# Recognizing a helix-turn-helix surface with a nanobody

A surface that mixes exposed leucines, opposite charges and bare backbone groups poses a chemical problem: a binder must cover the hydrocarbon without depriving polar atoms of partners. The target here, a helix-turn-helix protein from Jatrophihabitans, offered such a surface to a nanobody. All structures and binding effects described were computed, and none was measured.

Target sequence: MQMRVRDLAALTAYVRLLGVSQRRLAGDAGVGHATVNHLLSGRRRHCSAETAAAIERALGCPSGLFFEPVDPVEARVLATRRVTR

Starting nanobody: QVQLQESGGGLVQAGGSLRLSCAASGSNLSNYVMGWYRQAPGKEREFVATINGGGSTLYADSVKGRFTISRDNAKNTVYLQMNSLKPEDTAVYYCAVNIRDGRRGSPGKLYWGQGTQVTVSS

In silico complex, binder last:
């Protein structure tokens, strides 16, 4: 299941409020530093449900605060065409 | 052992105001991110507001301009001032603290209070 960043500004503001580095967050989540960097910079908007859950656990926030499932219409579109960078 | 106790909930008319308090005990929480979350019947718990040790804040869009989070570190207490209340603000409001230790590979953990009911009548 694909997830997307609900609100990039909210996510980046929360990471800043915590004072945690992207490297520390990536290590705590067990994901690549590049994945975290791309999600927090907005270069990447989607990730797996596993990655989203790992990031939220590492942030210590409620599940679903920063990531939401791709809606049924968008999921259909993504399944039928190439996803751009 | 961290303990959080919310207070200040109650019944209020639409357009009214309430101030919630969250008193912390068992540890000094002045350096941690603290916040408010709410859960309406039949809905998932949702984010309302957070504040860090330095006083920086973040709000859900649904409450911006109406709610204000603040903290009093001397009293180890976080507040939520709720103005211009609407019936859709009716929920149990929970205080929470995000505690991170300094160890590598040790993610933060969210500790919850017991909640206080807010009911906004039309």
């Amino acid at each position: 299941m694909q997830m997307r960043v609900r609100d990039l500004a909210a996510l980046t503001a929360y990471v800043r409020l915590l004072g945690v580095s992207q490297r520390r967050l990536a290590g705590d989540a067990g994901v690549g530093h590049a994945t975290v960097n791309h999600l927090l910079s907005g270069r990447r908007r989607h990730c797996s449900a596993e990655t989203a859950a790992a990031i939220e656990r590492a942030l210590g926030c409620p599940s679903g605060l920063f990531f939401e499932p791709v809606d049924p219409v968008e999921a259909r579109v993504l399944a039928t065409r190439r996803v751009t960078r | 052992q961290v303990q959080l106790q919310e207070s200040g909930g109650g019944l209020v008319q639409a357009g009214g105001s309430l101030r919630l308090s969250c008193a912390a005990s068992g540890s000094n929480l002045s350096n941690y991110v603290m916040g408010w979350y709410r859960q309406a019947p039949g809905k998932e718990r949702e984010f309302v507001a957070t504040i860090n040790g330095g006083g920086s804040t973040l709000y859900a869009d649904s409450v911006k301009g109406r709610f204000t989070i603040s903290r009093d570190n001397a009293k180890n207490t976080v507040y939520l001032q709720m103005n211009s209340l609407k019936p859709e603000d009716t929920a149990v409001y929970y205080c929470a603290v995000n505690i991170r230790d300094g160890r590598r590979g040790s993610p933060g953990k969210l500790y919850w209070g017991q909640g206080t009911q807010v009911t906004v009548s039309s």

Numbering runs sequentially along each chain and follows no antibody scheme. Each mutant was compared with the parent, the best design up to that point. All mutations were in the nanobody, whose binding loops are CDR1, CDR2 and CDR3.

## CDR3 against the target helices

The first mutant combined Arg104 to Pro and Gly108 to Pro. Arg104 had made no steady contact, while Gly108 had grazed target Arg57, Ala58 and Gly60. Predicted binding was greatly improved, and this became the parent. Pro108 packed against target Ala58 and Gly60, and Pro104 lay lightly on target Arg24 and Asp28. The binder's Asn98 and Ser106 gained hydrogen bonds to the backbone of target Gly60 and to target Asp28, respectively. Proline restricts backbone motion, so the pair may have held CDR3 in a fitting shape, although their contributions could not be separated.

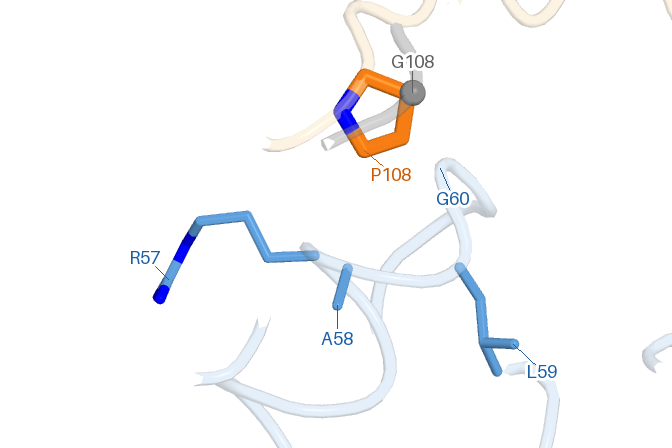
Gly108 to Pro beside target Arg57 to Gly60, with the old residue gray, the new one orange and the target blue. The close-ups each come from a single predicted structure, whose polar contacts are dashed; the description keeps to bonds found in a majority of the models.

Gly102 to Trp was paired with Pro107 to Gln. The glycine had brushed target Arg24, and the proline target Asp28 and Arg57. The result was a predicted loss. The backbone of Trp102 bonded to target Arg24 and Gln107 reached the backbone of target Asp28, but binder Ser106 lost its bond to that aspartate. Removing a proline may have loosened the loop.

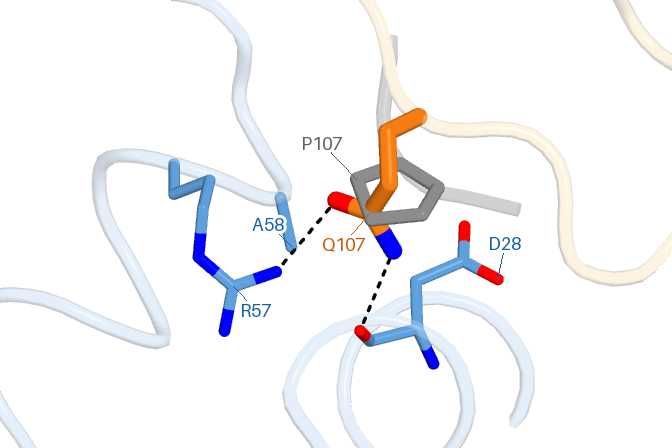
Pro107 to Gln with target Asp28, Arg57 and Ala58.

## CDR2 and the helix bearing target Leu17

Asn52 to Asp came with Ser106 to Leu. Asn52 had rested on target Leu17 and hydrogen-bonded to its backbone, and the backbone of Ser106 had bonded to target Asp28. Predicted binding was sharply reduced, and the mutant could not be reliably placed on the target. Aspartate cannot donate a hydrogen bond as asparagine does, and its charge would sit poorly against leucine. That is a plausible cause, though Leu106 may have contributed.

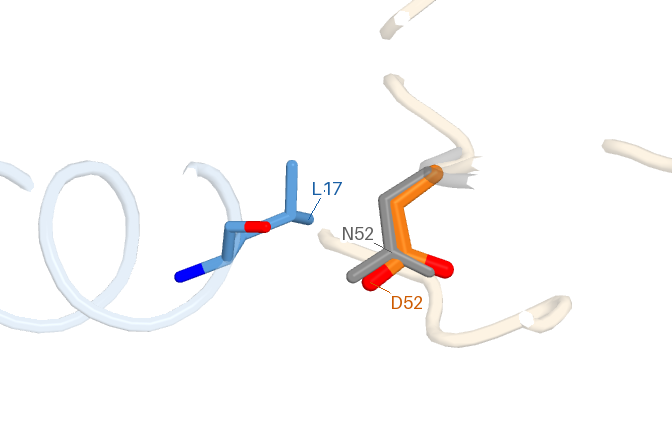
Asn52 to Asp near target Leu17, with the mutant laid onto the parent's pose.

Leu58 to Tyr replaced a side chain that had packed against target Ala13 and Tyr14. Predicted binding was reduced. The tyrosine kept target Ala13 and reached Ala10, bonding to its backbone, but left Tyr14. Meanwhile binder Gly105 and Ser106 lost their bonds to target Asp28, suggesting that the larger ring shifted the nanobody at the expense of CDR3.

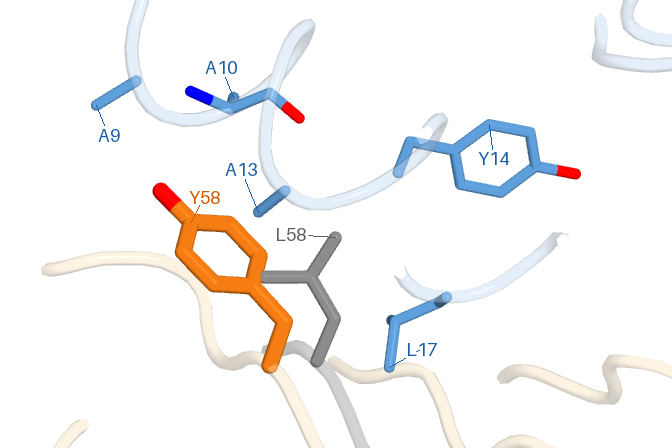
Leu58 to Tyr with target Ala10, Ala13, Tyr14 and Leu17.

## CDR3 from target Arg24 to Pro62

Gly102 to Leu altered a residue that had only skimmed target Arg24. Predicted binding was essentially unchanged, and the parent was kept. Leu102 bonded to that arginine through its backbone, with no packing by its side chain, which probably had little to cover.

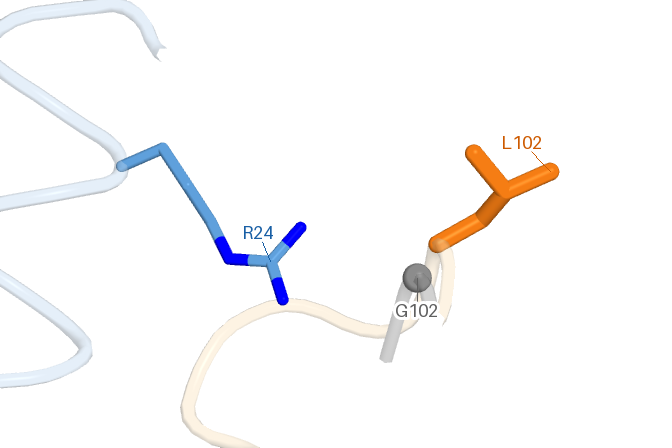
Gly102 to Leu beside target Arg24.

Pro108 to Tyr and Leu110 to Ile were made together. The proline had lain on target Ala58 and Gly60, and the leucine across target Gly60, Cys61 and Pro62. A large predicted loss followed. Tyr108 turned to target Leu18, while Ile110 retained only target Pro62. Binder Arg100, Arg103 and Gly105 lost hydrogen bonds to target Ala58, Arg24 and Asp28, respectively, as though the altered shapes had displaced much of the loop.

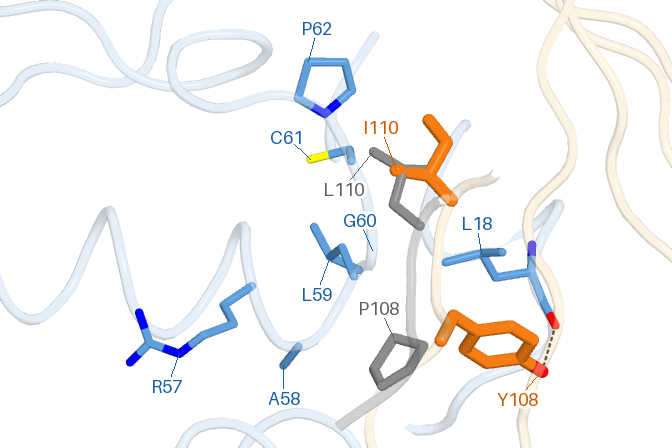
Pro108 to Tyr and Leu110 to Ile with target Leu18 and Arg57 to Pro62.

Leu110 to Asn changed the residue spanning target Gly60, Cys61 and Pro62 on its own. This reduced predicted binding. Asn110 touched target Gly60 and bonded to its backbone but gave up Cys61 and Pro62. The hydrogen bond apparently could not repay the lost nonpolar cover, a reading consistent with the narrower reach of Ile110.

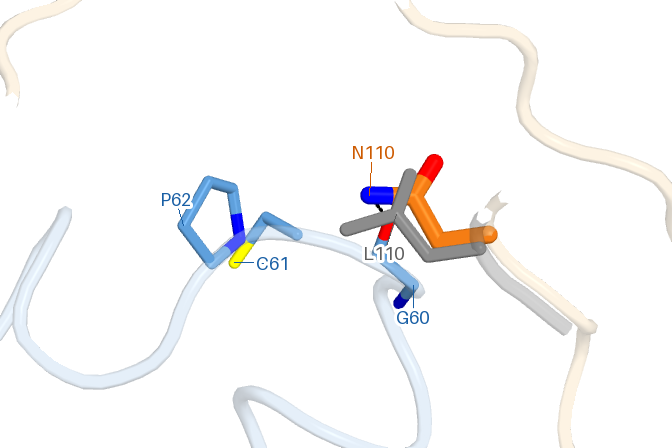
Leu110 to Asn with target Gly60, Cys61 and Pro62.

Ser106 to Ile exchanged a residue whose backbone had bonded to target Asp28. Predicted binding was improved, and Ile106 was carried forward. The bond remained, and binder Arg100 no longer sat in a repulsive pairing with target Arg24. Isoleucine added no packing of its own, so its branching next to the backbone may have acted by adjusting the loop.

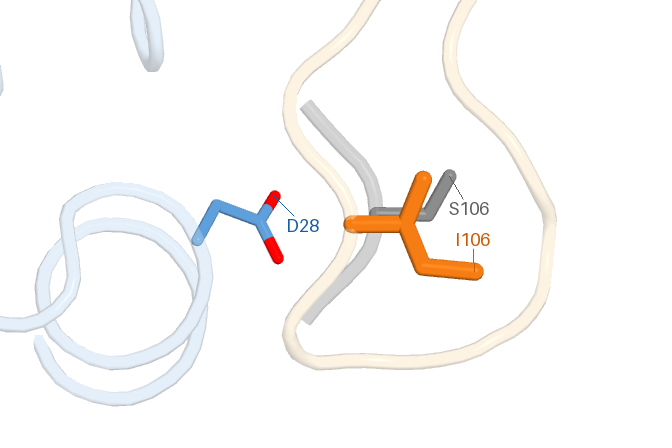
Ser106 to Ile beside target Asp28.

Gly102 to Arg accompanied Pro108 to Ala. The glycine had been in light contact with target Arg24, and the proline had packed on target Ala58. The pair gave a predicted loss. Arg102 made a backbone bond to target Arg24, but Ala108 merely grazed target Arg57 to Gly60. Binder Ile106 lost its bond to target Asp28, and like charges approached between binder Arg100 and target Arg24 and between binder Asp61 and target Asp7. Loss of the proline's rigidity could explain these shifts.

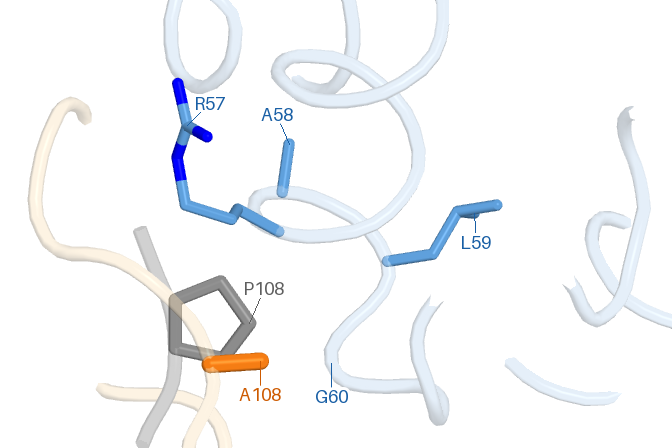
Pro108 to Ala with target Arg57 to Gly60.

## CDR1 and its neighbors

Val33 to Ala was combined with Leu58 to Tyr. Val33 had covered target Leu17 and Leu18, and Leu58 target Ala13 and Tyr14. Predicted binding fell steeply. Ala33 scarcely reached target Leu18, while Tyr58 packed on target Ala10, Ala13 and Leu17. Tyr58 alone had cost less in an earlier parent, so uncovering the target leucines probably added to the damage.

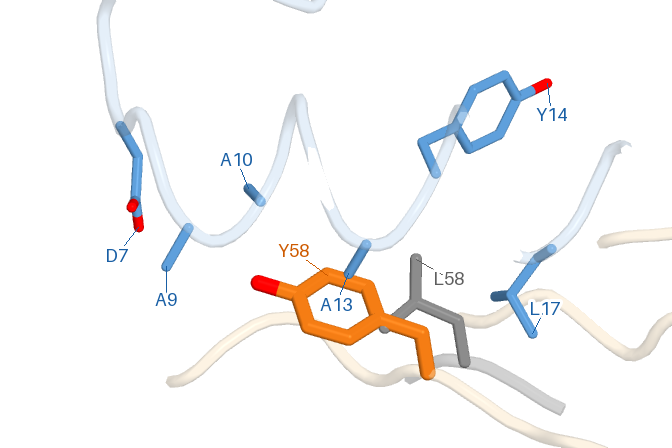
Leu58 to Tyr with target Ala10, Ala13, Tyr14 and Leu17.

Asn98 to Lys was made alongside Ile106 to His. Asn98 had hydrogen-bonded to the backbone of target Leu59 and Gly60, and the backbone of Ile106 to target Asp28. The predicted loss was large, and no dependable arrangement of the complex emerged. A long, charged lysine would be unlikely to reproduce the close fit of the short amide, but the effect of His106 was not isolated.

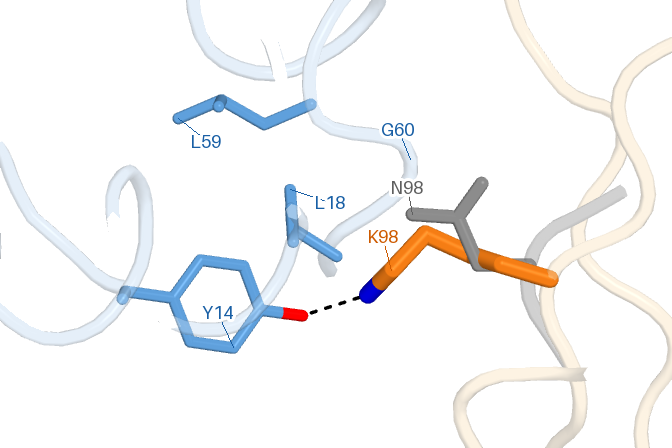
Asn98 to Lys with target Tyr14, Leu18, Leu59 and Gly60.

Leu29 to Val was joined with Gly102 to Arg. Leu29 had lacked a steady contact, and Gly102 had brushed target Arg24. Predicted binding was improved, and both mutations passed into the parent. Val29 stayed clear of the target and Arg102 only grazed target Arg24, although binder Pro104 now packed against that arginine. These contacts left the gain largely unexplained. Since Arg102 was tolerated here, Ala108 looked the likelier cause of the earlier loss they shared.

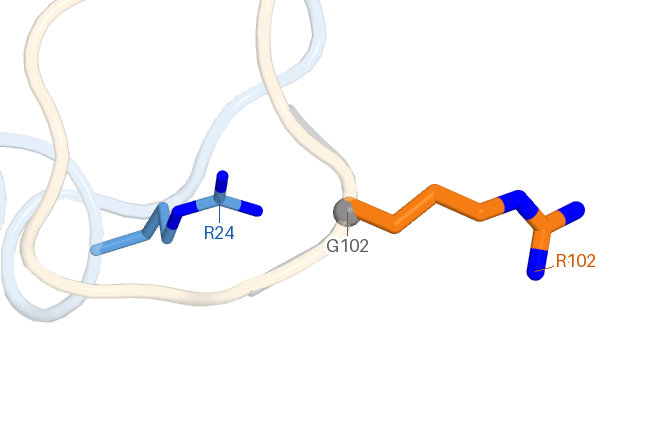
Gly102 to Arg beside target Arg24.

## Around target Asp28, Leu17 and Ala58

Arg100 to Pro came with Gly105 to Arg. Arg100 had formed a salt bridge with target Asp28, bonded to the backbone of target Ala58 and packed on target Val20 and Arg24. The backbone of Gly105 had also bonded to target Asp28. Predicted binding was reduced. Pro100 held no steady contact, whereas Arg105 kept the backbone bond and packed on target Gly27. The relocated arginine made no replacement salt bridge, suggesting that the charge had to be properly placed.

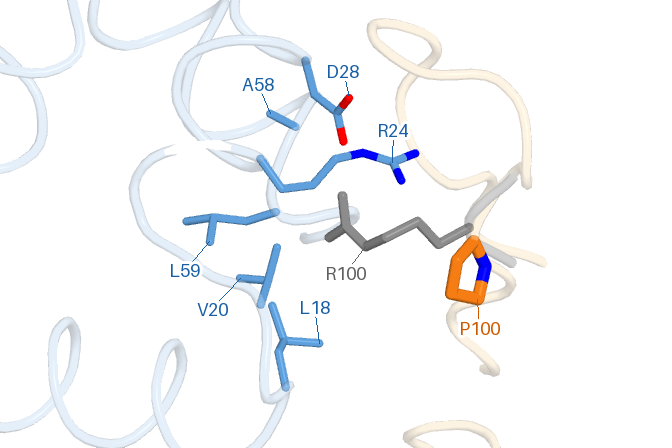
Arg100 to Pro with target Val20, Arg24, Asp28 and Ala58.

Ser56 to Trp was paired with Gly105 to Asn. Ser56 had skimmed target Leu17, and Gly105 had supplied its backbone bond to target Asp28. There was neither a clear predicted gain nor a loss, so the parent stood. Trp56 packed on target Arg16, and Asn105 touched target Gly27 while keeping the bond. Binder Pro104 lost its packing on target Arg24, perhaps offsetting these additions.

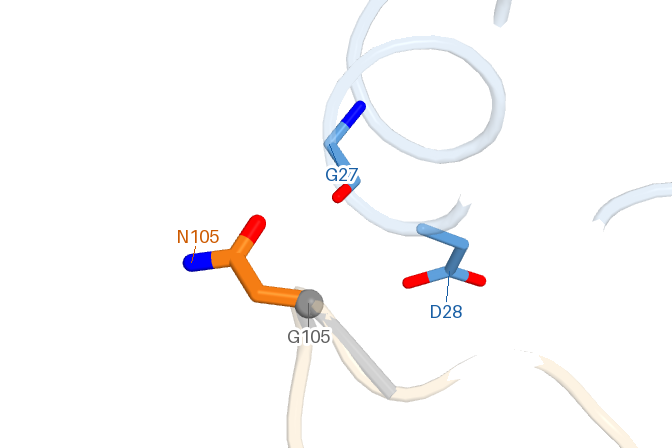
Gly105 to Asn with target Gly27 and Asp28.

The binder's Asn28 to Asp was combined with Ser56 to Trp. Asn28 had made no lasting contact, and Ser56 only a faint one with target Leu17. Predicted binding stayed about level, and neither mutation was kept. The new aspartate remained away from the target, and Trp56 just brushed target Leu17. Having settled differently in different mutants, the tryptophan seemed to lack a defined pocket.

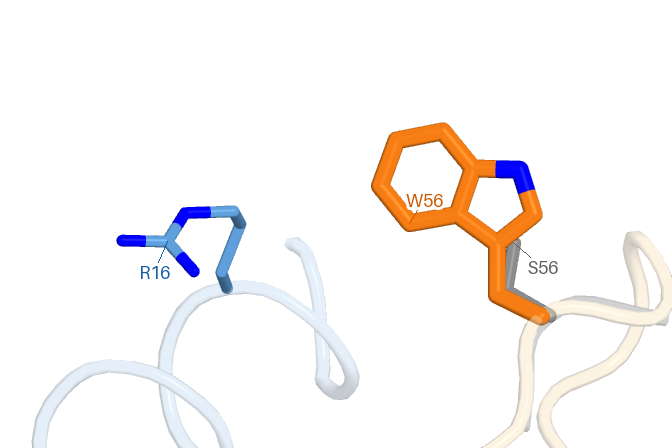
Ser56 to Trp with target Arg16.

Asp101 to Pro was made with Pro108 to Ala. The backbone of Asp101 had bonded to target Arg24, and Pro108 had rested on target Ala58. The outcome was a predicted loss. Pro101 preserved the bond, but Ala108 again packed poorly, binder Ile106 let go of target Asp28, and the same like-charge pairs returned. This repetition pointed toward the missing Pro108.

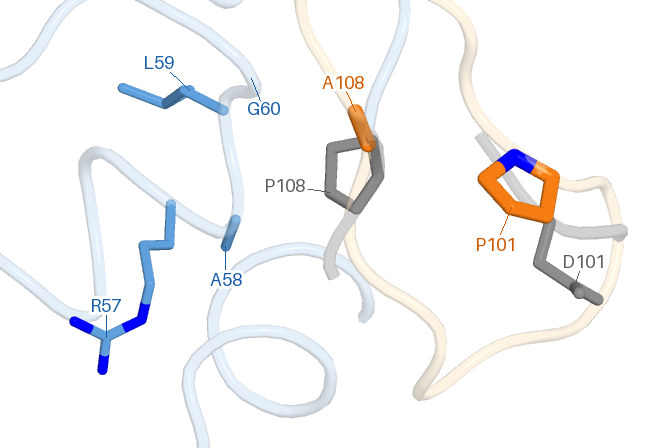
Pro108 to Ala with target Arg57 to Gly60.

Ile106 to Lys and Pro108 to Gln replaced residues that had bonded to target Asp28 and packed on target Ala58, respectively. Predicted binding was greatly reduced. The backbone of Lys106 bonded to target Arg24 instead, and Gln108 moved to target Leu18. Binder Asn52 and Asn98 lost their bonds to the backbone of target Leu17 and Gly60, so the disturbance appeared to spread beyond CDR3.

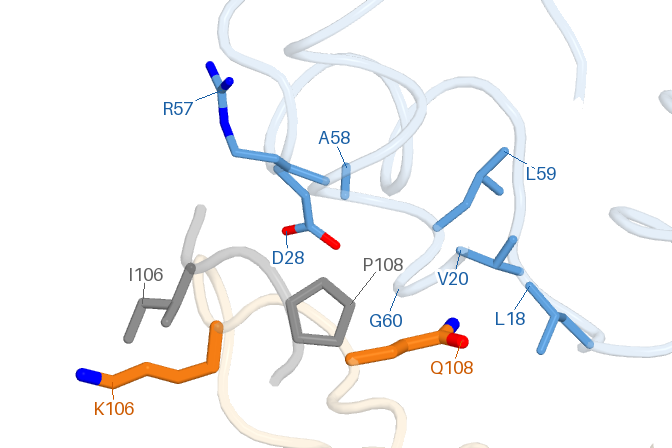
Pro108 to Gln and Ile106 to Lys with target Leu18, Asp28 and Arg57 to Gly60.

## The whole interface

The best design carried Leu29 to Val, Gly102 to Arg, Arg104 to Pro, Ser106 to Ile and Gly108 to Pro. Its interface was modelled with confidence, and its predicted binding was greatly improved over the start.

Final nanobody: QVQLQESGGGLVQAGGSLRLSCAASGSNVSNYVMGWYRQAPGKEREFVATINGGGSTLYADSVKGRFTISRDNAKNTVYLQMNSLKPEDTAVYYCAVNIRDRRPGIPPKLYWGQGTQVTVSS

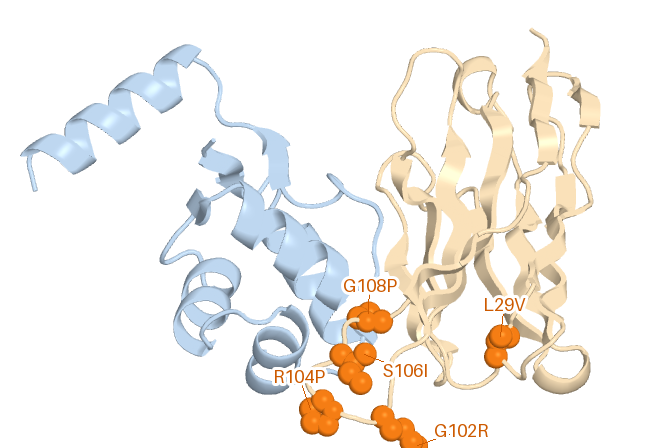
The final complex, with the target pale blue, the binder pale orange and the side chains that differ from the start as orange spheres.

The predictions favored modest nonpolar side chains on the hydrophobic patches: binder Val33 on target Leu17 and Leu18, Leu58 on target Ala13 and Tyr14, and Leu110 on target Gly60 to Pro62, flanked by framework Tyr37 and Trp112. They also favored neutral amides at binder positions 52 and 98 to meet the target backbone, and Arg100 to pair with target Asp28, although these were only changed in combination.

In CDR3, the preferred designs had Pro104, Ile106, Pro107 and Pro108, and presented backbone groups to target Arg24 and Asp28. Extra bulk at binder positions 56, 102 and 105 brought no clear predicted benefit of its own. The predictions argued against replacing Pro108, putting charges in place of the amides, or trading the packing of Leu58 or Leu110 for a new hydrogen bond.